Biochemist: The target is the bacterial sulfur carrier protein ThiS: MMELTVNGKKQQFENVSNIIDLLNALEIQRDQVAVMVNGDVIRRADHPTTQLHDGDAVEIITIVGGGA
The starting nanobody is: QVQLVESGGGLVQAGGSLRLSCAASGRTSSILIMGWFRQAPGKEREFVAAIIVPVDDTYYADSVKGRFTISRDNAKNTVYLQMNSLKPEDTAVYYCAALTGVRGTMADVDNFDYWGQGTQVTVSS

Modelled complex:
Amino acid sequence: MMELTVNGKKQQFENVSNIIDLLNALEIQRDQVAVMVNGDVIRRADHPTTQLHDGDAVEIITIVGGGA
Amino acid sequence: QVQLVESGGGLVQAGGSLRLSCAASGRTSSILIMGWFRQAPGKEREFVAAIIVPVDDTYYADSVKGRFTISRDNAKNTVYLQMNSLKPEDTAVYYCAALTGVRGTMADVDNFDYWGQGTQVTVSS
């Protein structure tokens, strides 16, 4: 169980350890977003290897497919 | 305190190419995302392409994938849009835009902080 602040809202997650796990848990397509962790932009190529920790602030920015 | 100036628009025949430039000035160190949008007469402004400044990840609208390429000159705070295989439906005013902060969950036309004046691209059949 991990608590993250995602786009300003605290949420609890099971079985989340890296950025890809988080995106999968939120049902977000990886190729449509940019991700920042604690104020740092994380390259899309680094998402699978970027570990998240309890209390991390994550900003997920939707680039493609906005609206509707 | 960011200014964006587009250039490179013009008239081109279908199948042709154009390269747009967007020069950023002012407090450019705060820029997170630069992008291109376009608006045809009678239509809403729509997303074309974006580049994430610190890391150079790129994103494209489906209608331009494989034809358009966004890129950045690291030394000049300049973003380019290379437009190949142009079609009449690409005719629009193209706007450069910049996002300097995170505003919740969306990066779309309503979330970008700064906009250029636009440059006309006209593709004749």

Structural biologist: Every structure and outcome here is computed, and none rests on a binding measurement.

Biochemist: Numbering each chain sequentially, what happens with L32S in the nanobody's CDR1 and T58P in its CDR2?

Structural biologist: This mutant is predicted to bind more weakly than the starting design. L32 rests against the target's M36, a contact the small, polar serine gives up. Position 58 keeps its backbone hydrogen bond to target R44, and binder G104 gains one to E59. The lost hydrophobic contact may matter, but proline could also contribute.

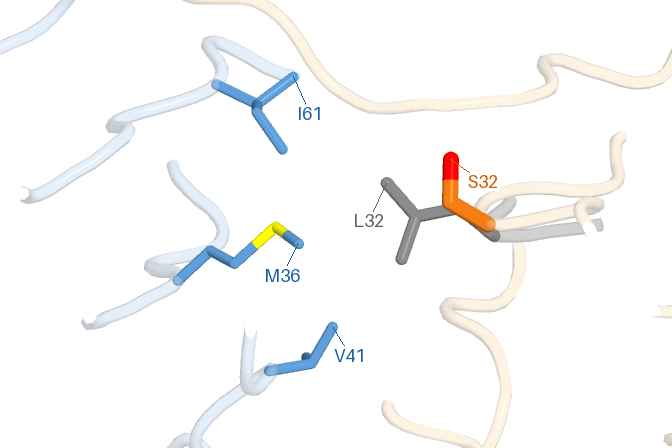
L32S near target M36, V41 and I61, with the old side chain gray, the new one orange and target residues blue. Dashes in these pictures mark polar contacts in a single prediction; the discussion ignores those that don't recur across predictions.

Biochemist: What about D57T, in CDR2?

Structural biologist: The predicted loss is large. D57 lies against the target's R44 and hydrogen-bonds to its backbone, whereas threonine yields no reliable model of the complex. A carboxylate probably suits this spot beside two target arginines, R43 and R44.

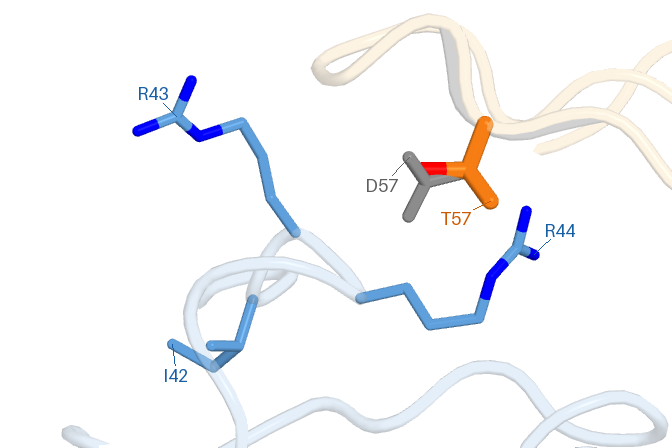
D57T laid onto the earlier pose, beside target I42, R43 and R44.

Biochemist: How does L32F fare?

Structural biologist: Predicted binding is essentially unchanged. Phenylalanine keeps leucine's contact with target M36 and also reaches V41 and I61. The hydrophobic patch apparently has room for a ring without rewarding it, so the starting design remains the current lead.

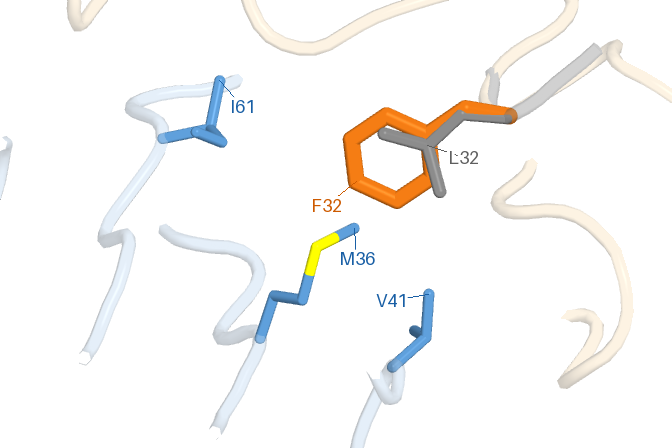
L32F with target M36, V41 and I61.

Biochemist: And D57L?

Structural biologist: It is strongly disfavored by the calculation, and no dependable pose emerges. Leucine is roughly aspartate's size but has no charge and cannot reproduce its hydrogen bond to the target's R44 backbone. Filling the space seems insufficient.

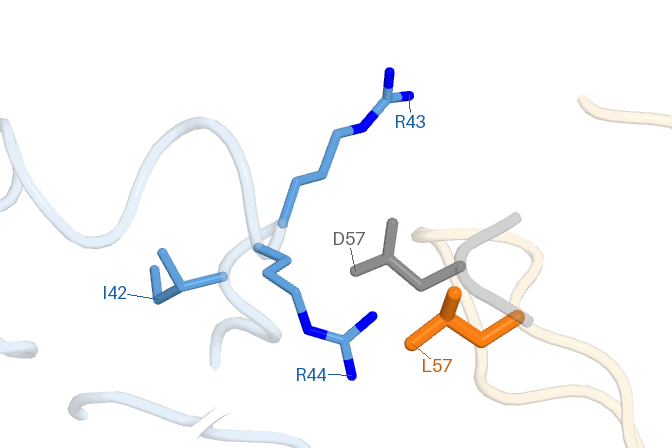
D57L with target I42, R43 and R44.

Biochemist: What do R103H and T105S do together in CDR3?

Structural biologist: They are predicted to improve binding, and this mutant becomes the current lead. Neither arginine nor histidine at 103 has a lasting contact with the target. Serine at 105 drops threonine's contact with target N7 but keeps the backbone pairing with T62. These contacts don't explain the gain, and neither mutation can be credited alone.

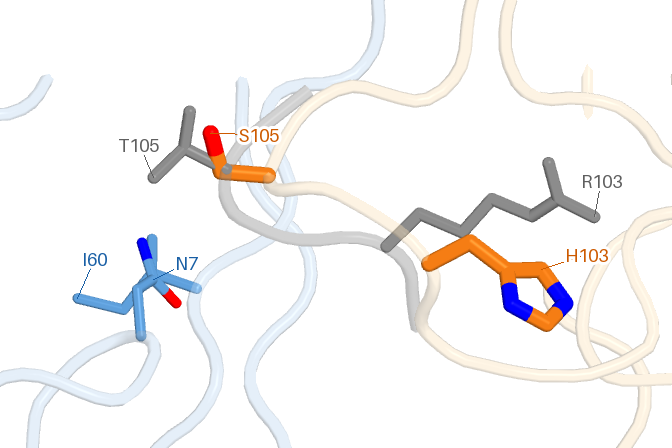
T105S and R103H with target N7 and I60.

Biochemist: What if G104S is added between them?

Structural biologist: That is a predicted gain, and it is carried forward. Serine, like glycine, only grazes target I61, while the binder's framework residue F47 picks up a contact with G66 in the target's tail. Replacing a flexible glycine may steady CDR3, though that is an inference.

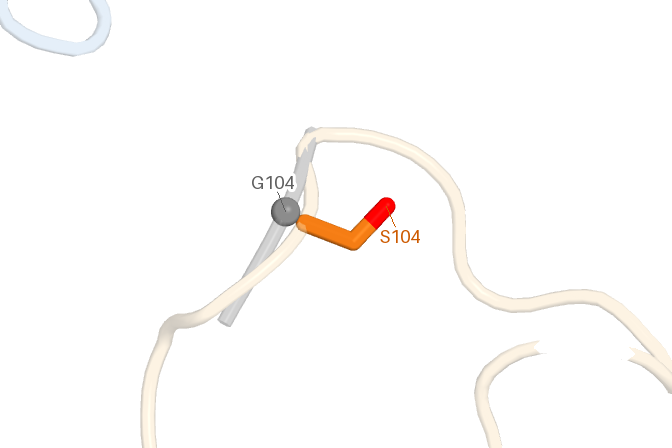
G104S, with no target residue close enough to be drawn.

Biochemist: What comes of L32Y with A107K, in CDR3?

Structural biologist: The mutant is predicted to bind far more weakly than the current lead. Tyrosine keeps the contact with target M36 and adds I61. A107 pairs its backbone with target T62 and V64 and nestles against I63; lysine loses that pairing, instead bonding to the I63 backbone and touching I63 and V64. Binder S104 now bonds to T62, but V102 leaves M36 and I61. The long lysine may disturb the loop's fit, though tyrosine's share is unknown.

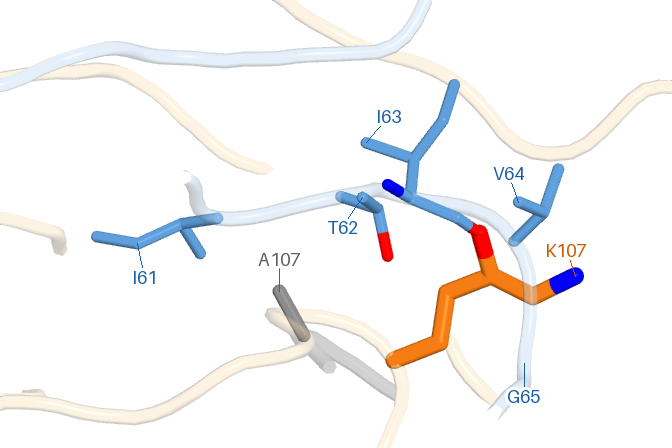
A107K with target I61, T62, I63, V64 and G65.

Biochemist: Back in CDR2, what about T58N?

Structural biologist: It is predicted to impair binding. The backbone hydrogen bond to target R44 survives, but farther away binder F47 loses G66 and A107 loses its bond to V64. The effect looks indirect, perhaps because the branched threonine helps hold the binder's local shape.

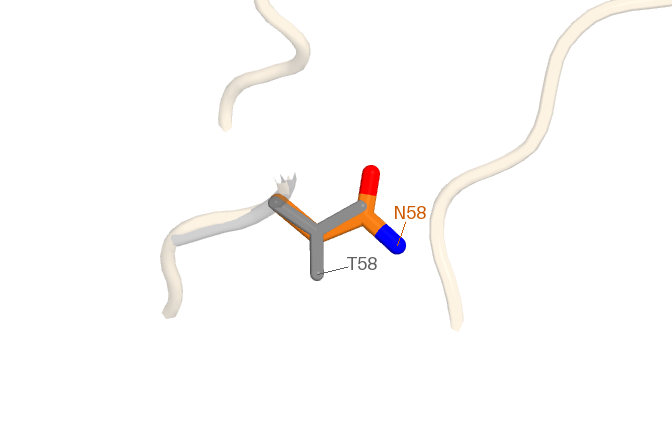
T58N, with no target residue near enough to be shown.

Biochemist: And V102I combined with A107V?

Structural biologist: The calculation rates it about level with the current lead, which stays. V102 touches target M36, E59 and I61, whereas isoleucine retains only I61, and binder L32 also loses M36. Valine at 107 trades contact with I63 for I61 and preserves the backbone bonds to T62 and V64. A compact side chain seems tolerable there, at least in this combination.

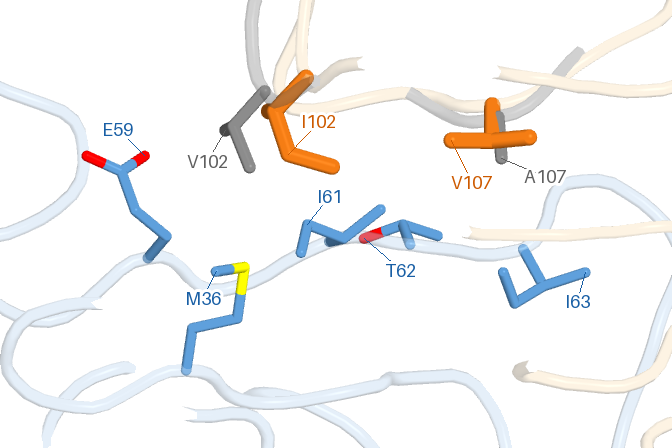
A107V and V102I with target M36, E59, I61, T62 and I63.

Biochemist: How about V53K, in CDR2, with A107L?

Structural biologist: The pair is predicted to diminish binding. V53 has no stable target contact, and lysine merely brushes V41. Leucine at 107 touches target I61 and I63 but loses the backbone bond to V64. Meanwhile, binder I52 moves from A34 to V41, and V102 loses M36. Crowding at 107 is plausible, but the two mutations' effects cannot be separated.

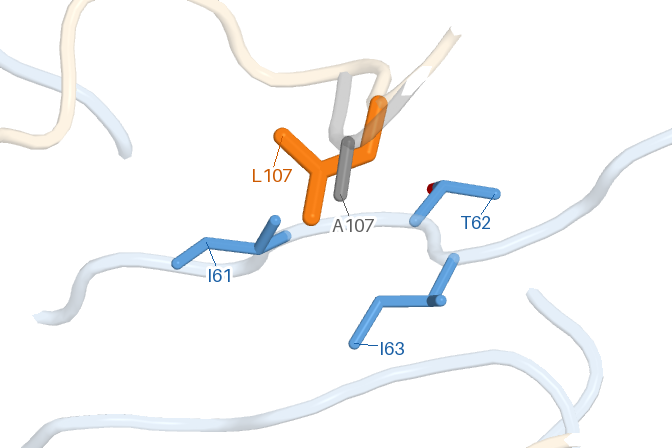
A107L with target I61, T62 and I63.

Biochemist: What does Y59K do in CDR2?

Structural biologist: It brings a large predicted loss. Y59 lies among target Q32, V33, R44, I63 and G67, hydrogen-bonding to R44 and the V33 backbone. With lysine, the complex cannot be modelled with confidence. A flexible, positive chain is probably a poor substitute for a broad ring beside an arginine.

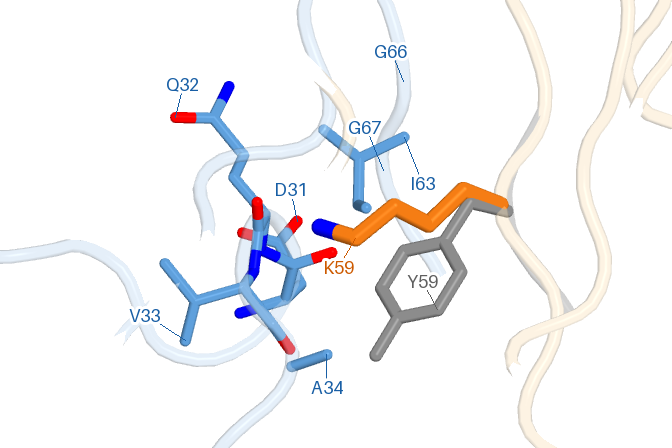
Y59K laid onto the earlier pose, with target D31, Q32, V33, A34, I63, G66 and G67.

Biochemist: And A107H alone?

Structural biologist: The calculation disfavors it heavily. Of alanine's contacts with target T62, I63 and V64, only a hydrogen bond to T62 remains. The pose shifts, binder S105 loses its pairing with T62, and V102 leaves I61. The ring appears too bulky for such a close approach between backbones.

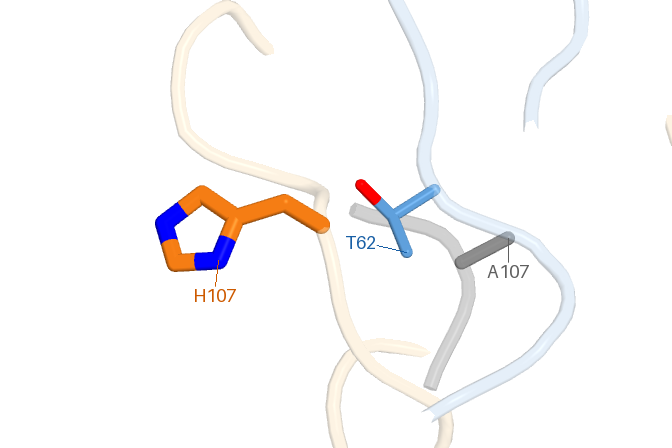
A107H with target T62, the old binder laid onto the new pose.

Biochemist: What happens with I52R, in CDR2?

Structural biologist: Predicted binding is much weaker. I52 covers the target's small A34, and arginine leaves no trustworthy pose. A long, charged side chain is probably hard to accommodate against that nonpolar strand surface.

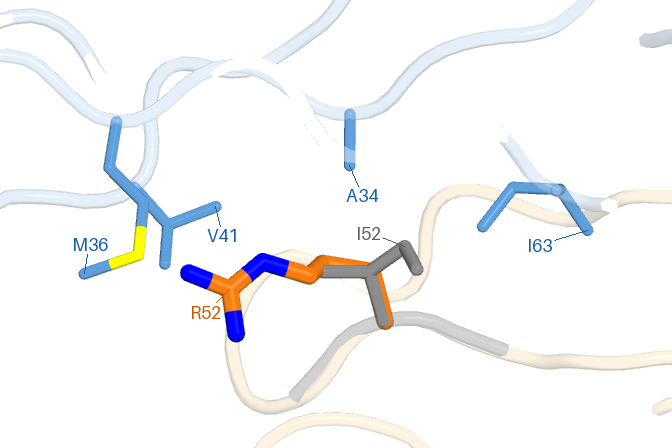
I52R laid onto the earlier pose, with target A34, M36, V41 and I63.

Biochemist: What about D57S?

Structural biologist: This mutant is predicted to bind far more weakly. In the current lead, D57 touches target R43 and R44 and bonds to the R44 backbone; serine gives no credible complex. As with threonine, a neutral hydroxyl apparently cannot stand in for the carboxylate.

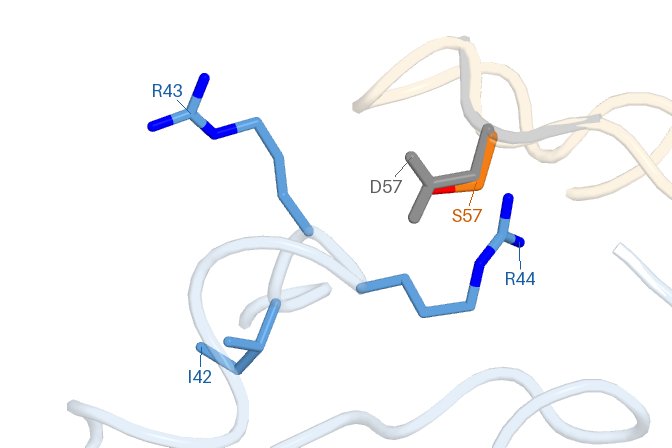
D57S laid onto the earlier pose, beside target I42, R43 and R44.

Biochemist: How does A107M compare?

Structural biologist: It is predicted to impair binding severely. Methionine keeps alanine's contact with target I63 and adds I61, but the backbone bond to V64 goes, as does binder F47's contact with G66. Since methionine is nonpolar and flexible, size looks like the problem.

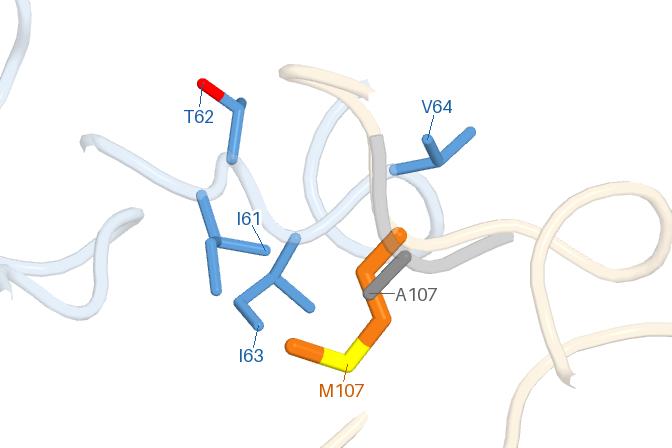
A107M with target I61, T62, I63 and V64.

Biochemist: And P54Q with Y59H, both in CDR2?

Structural biologist: Together they give a large predicted loss. Glutamine touches target V41, as proline does. Histidine keeps I63 and a hydrogen bond to R44, and bonds to the D31 backbone, but gives up Q32, V33 and G67. The smaller ring is a likely cause, although losing proline's rigidity could also hurt.

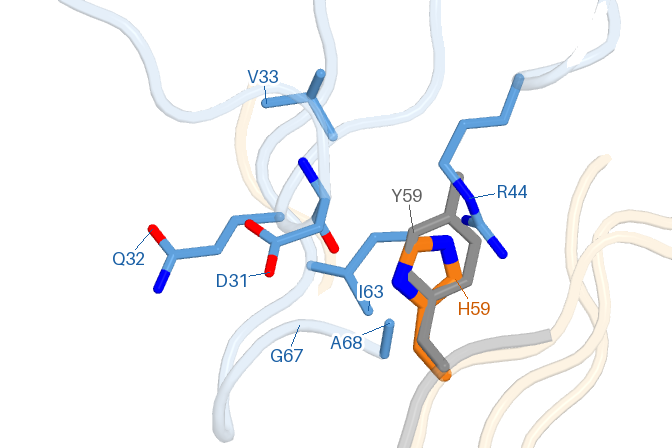
Y59H with target D31, Q32, V33, R44, I63, G67 and A68.

Biochemist: What does Y59R give?

Structural biologist: It is strongly disfavored by the calculation. Arginine bonds to the target's D31 and V33 backbones and still touches I63, but loses most of tyrosine's packing and puts a positive charge near R44. Binder D57 also stops resting against R44. Repulsion probably compounds the loss of the ring.

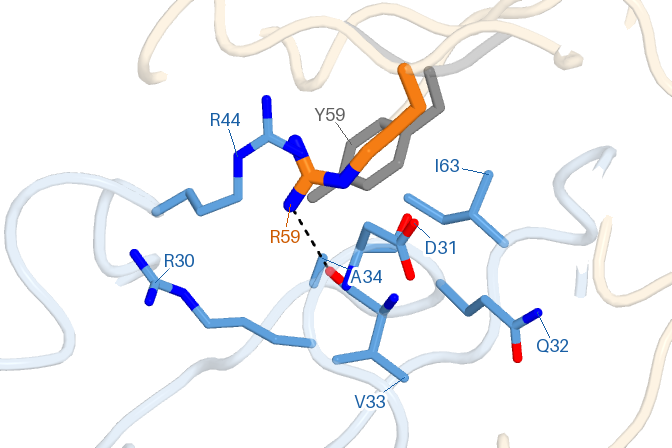
Y59R with target R30, D31, Q32, V33, A34, R44 and I63.

Biochemist: What about D57E together with S105D?

Structural biologist: They are predicted to diminish binding sharply. Glutamate preserves aspartate's contacts with target R43 and R44, but D105 loses serine's backbone pairing with T62. The pose shifts, with binder F47 leaving G65 and G66 and M106 leaving V64. That points toward position 105, without clearing the longer glutamate.

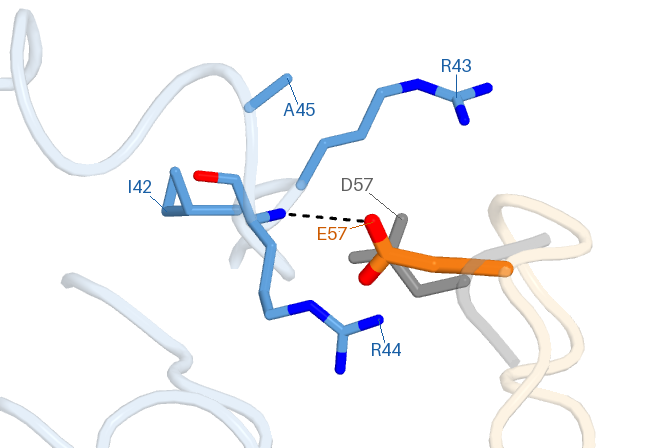
D57E with target I42, R43, R44 and A45.

Biochemist: And M106R, in CDR3?

Structural biologist: It is predicted to boost binding, and becomes the current lead. Methionine touches target T62 and V64, while arginine keeps only V64. Its aliphatic stem may serve there while the charged tip faces water, but the contacts alone don't explain the improvement.

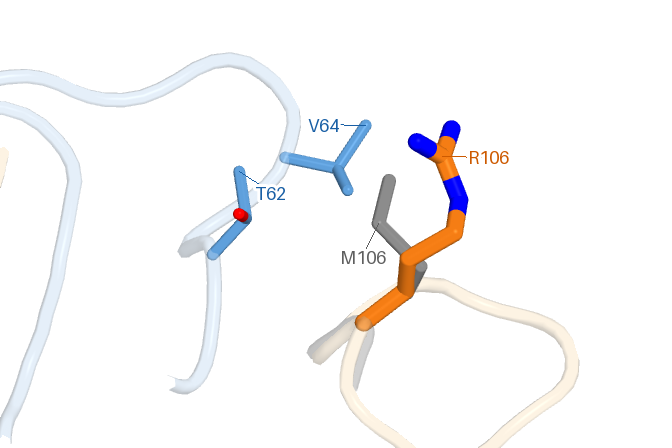
M106R with target T62 and V64.

Biochemist: Which design is best overall?

Structural biologist: The one carrying R103H, G104S, T105S and M106R, all in CDR3. It is predicted to bind much more tightly than the starting design, with a confidently modelled interface. Its sequence is: QVQLVESGGGLVQAGGSLRLSCAASGRTSSILIMGWFRQAPGKEREFVAAIIVPVDDTYYADSVKGRFTISRDNAKNTVYLQMNSLKPEDTAVYYCAALTGVHSSRADVDNFDYWGQGTQVTVSS

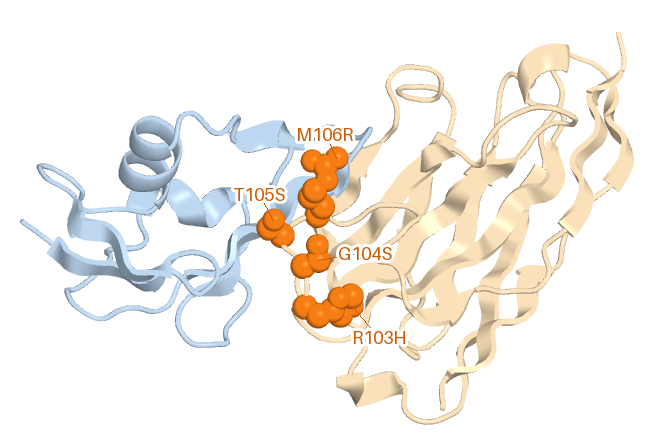
The final complex, with the target pale blue, the binder pale orange and side chains that differ from the start as orange spheres.

Biochemist: So what does this target want from a binder?

Structural biologist: The predictions favor keeping CDR2 intact: aspartate at 57 beside the target's R43 and R44, tyrosine at 59 spanning V33, R44 and I63, nonpolar isoleucine at 52 over A34, and threonine at 58. Binder L32 and V102 cover the patch around target M36, with phenylalanine also acceptable at 32. The framework's F47, Y60 and K65 meet the target's glycine-rich tail.

In CDR3, they favor backbone pairing with target T62 and V64 through binder positions 105 and 107. That suggests a small side chain at 107, alanine or perhaps valine, preceded by H103, S104, S105 and R106. They disfavor long or bulky residues at 107, neutral replacements at 57, and positive charge at 52 or 59. Extra side-chain contacts do not appear to repay a broken backbone pairing.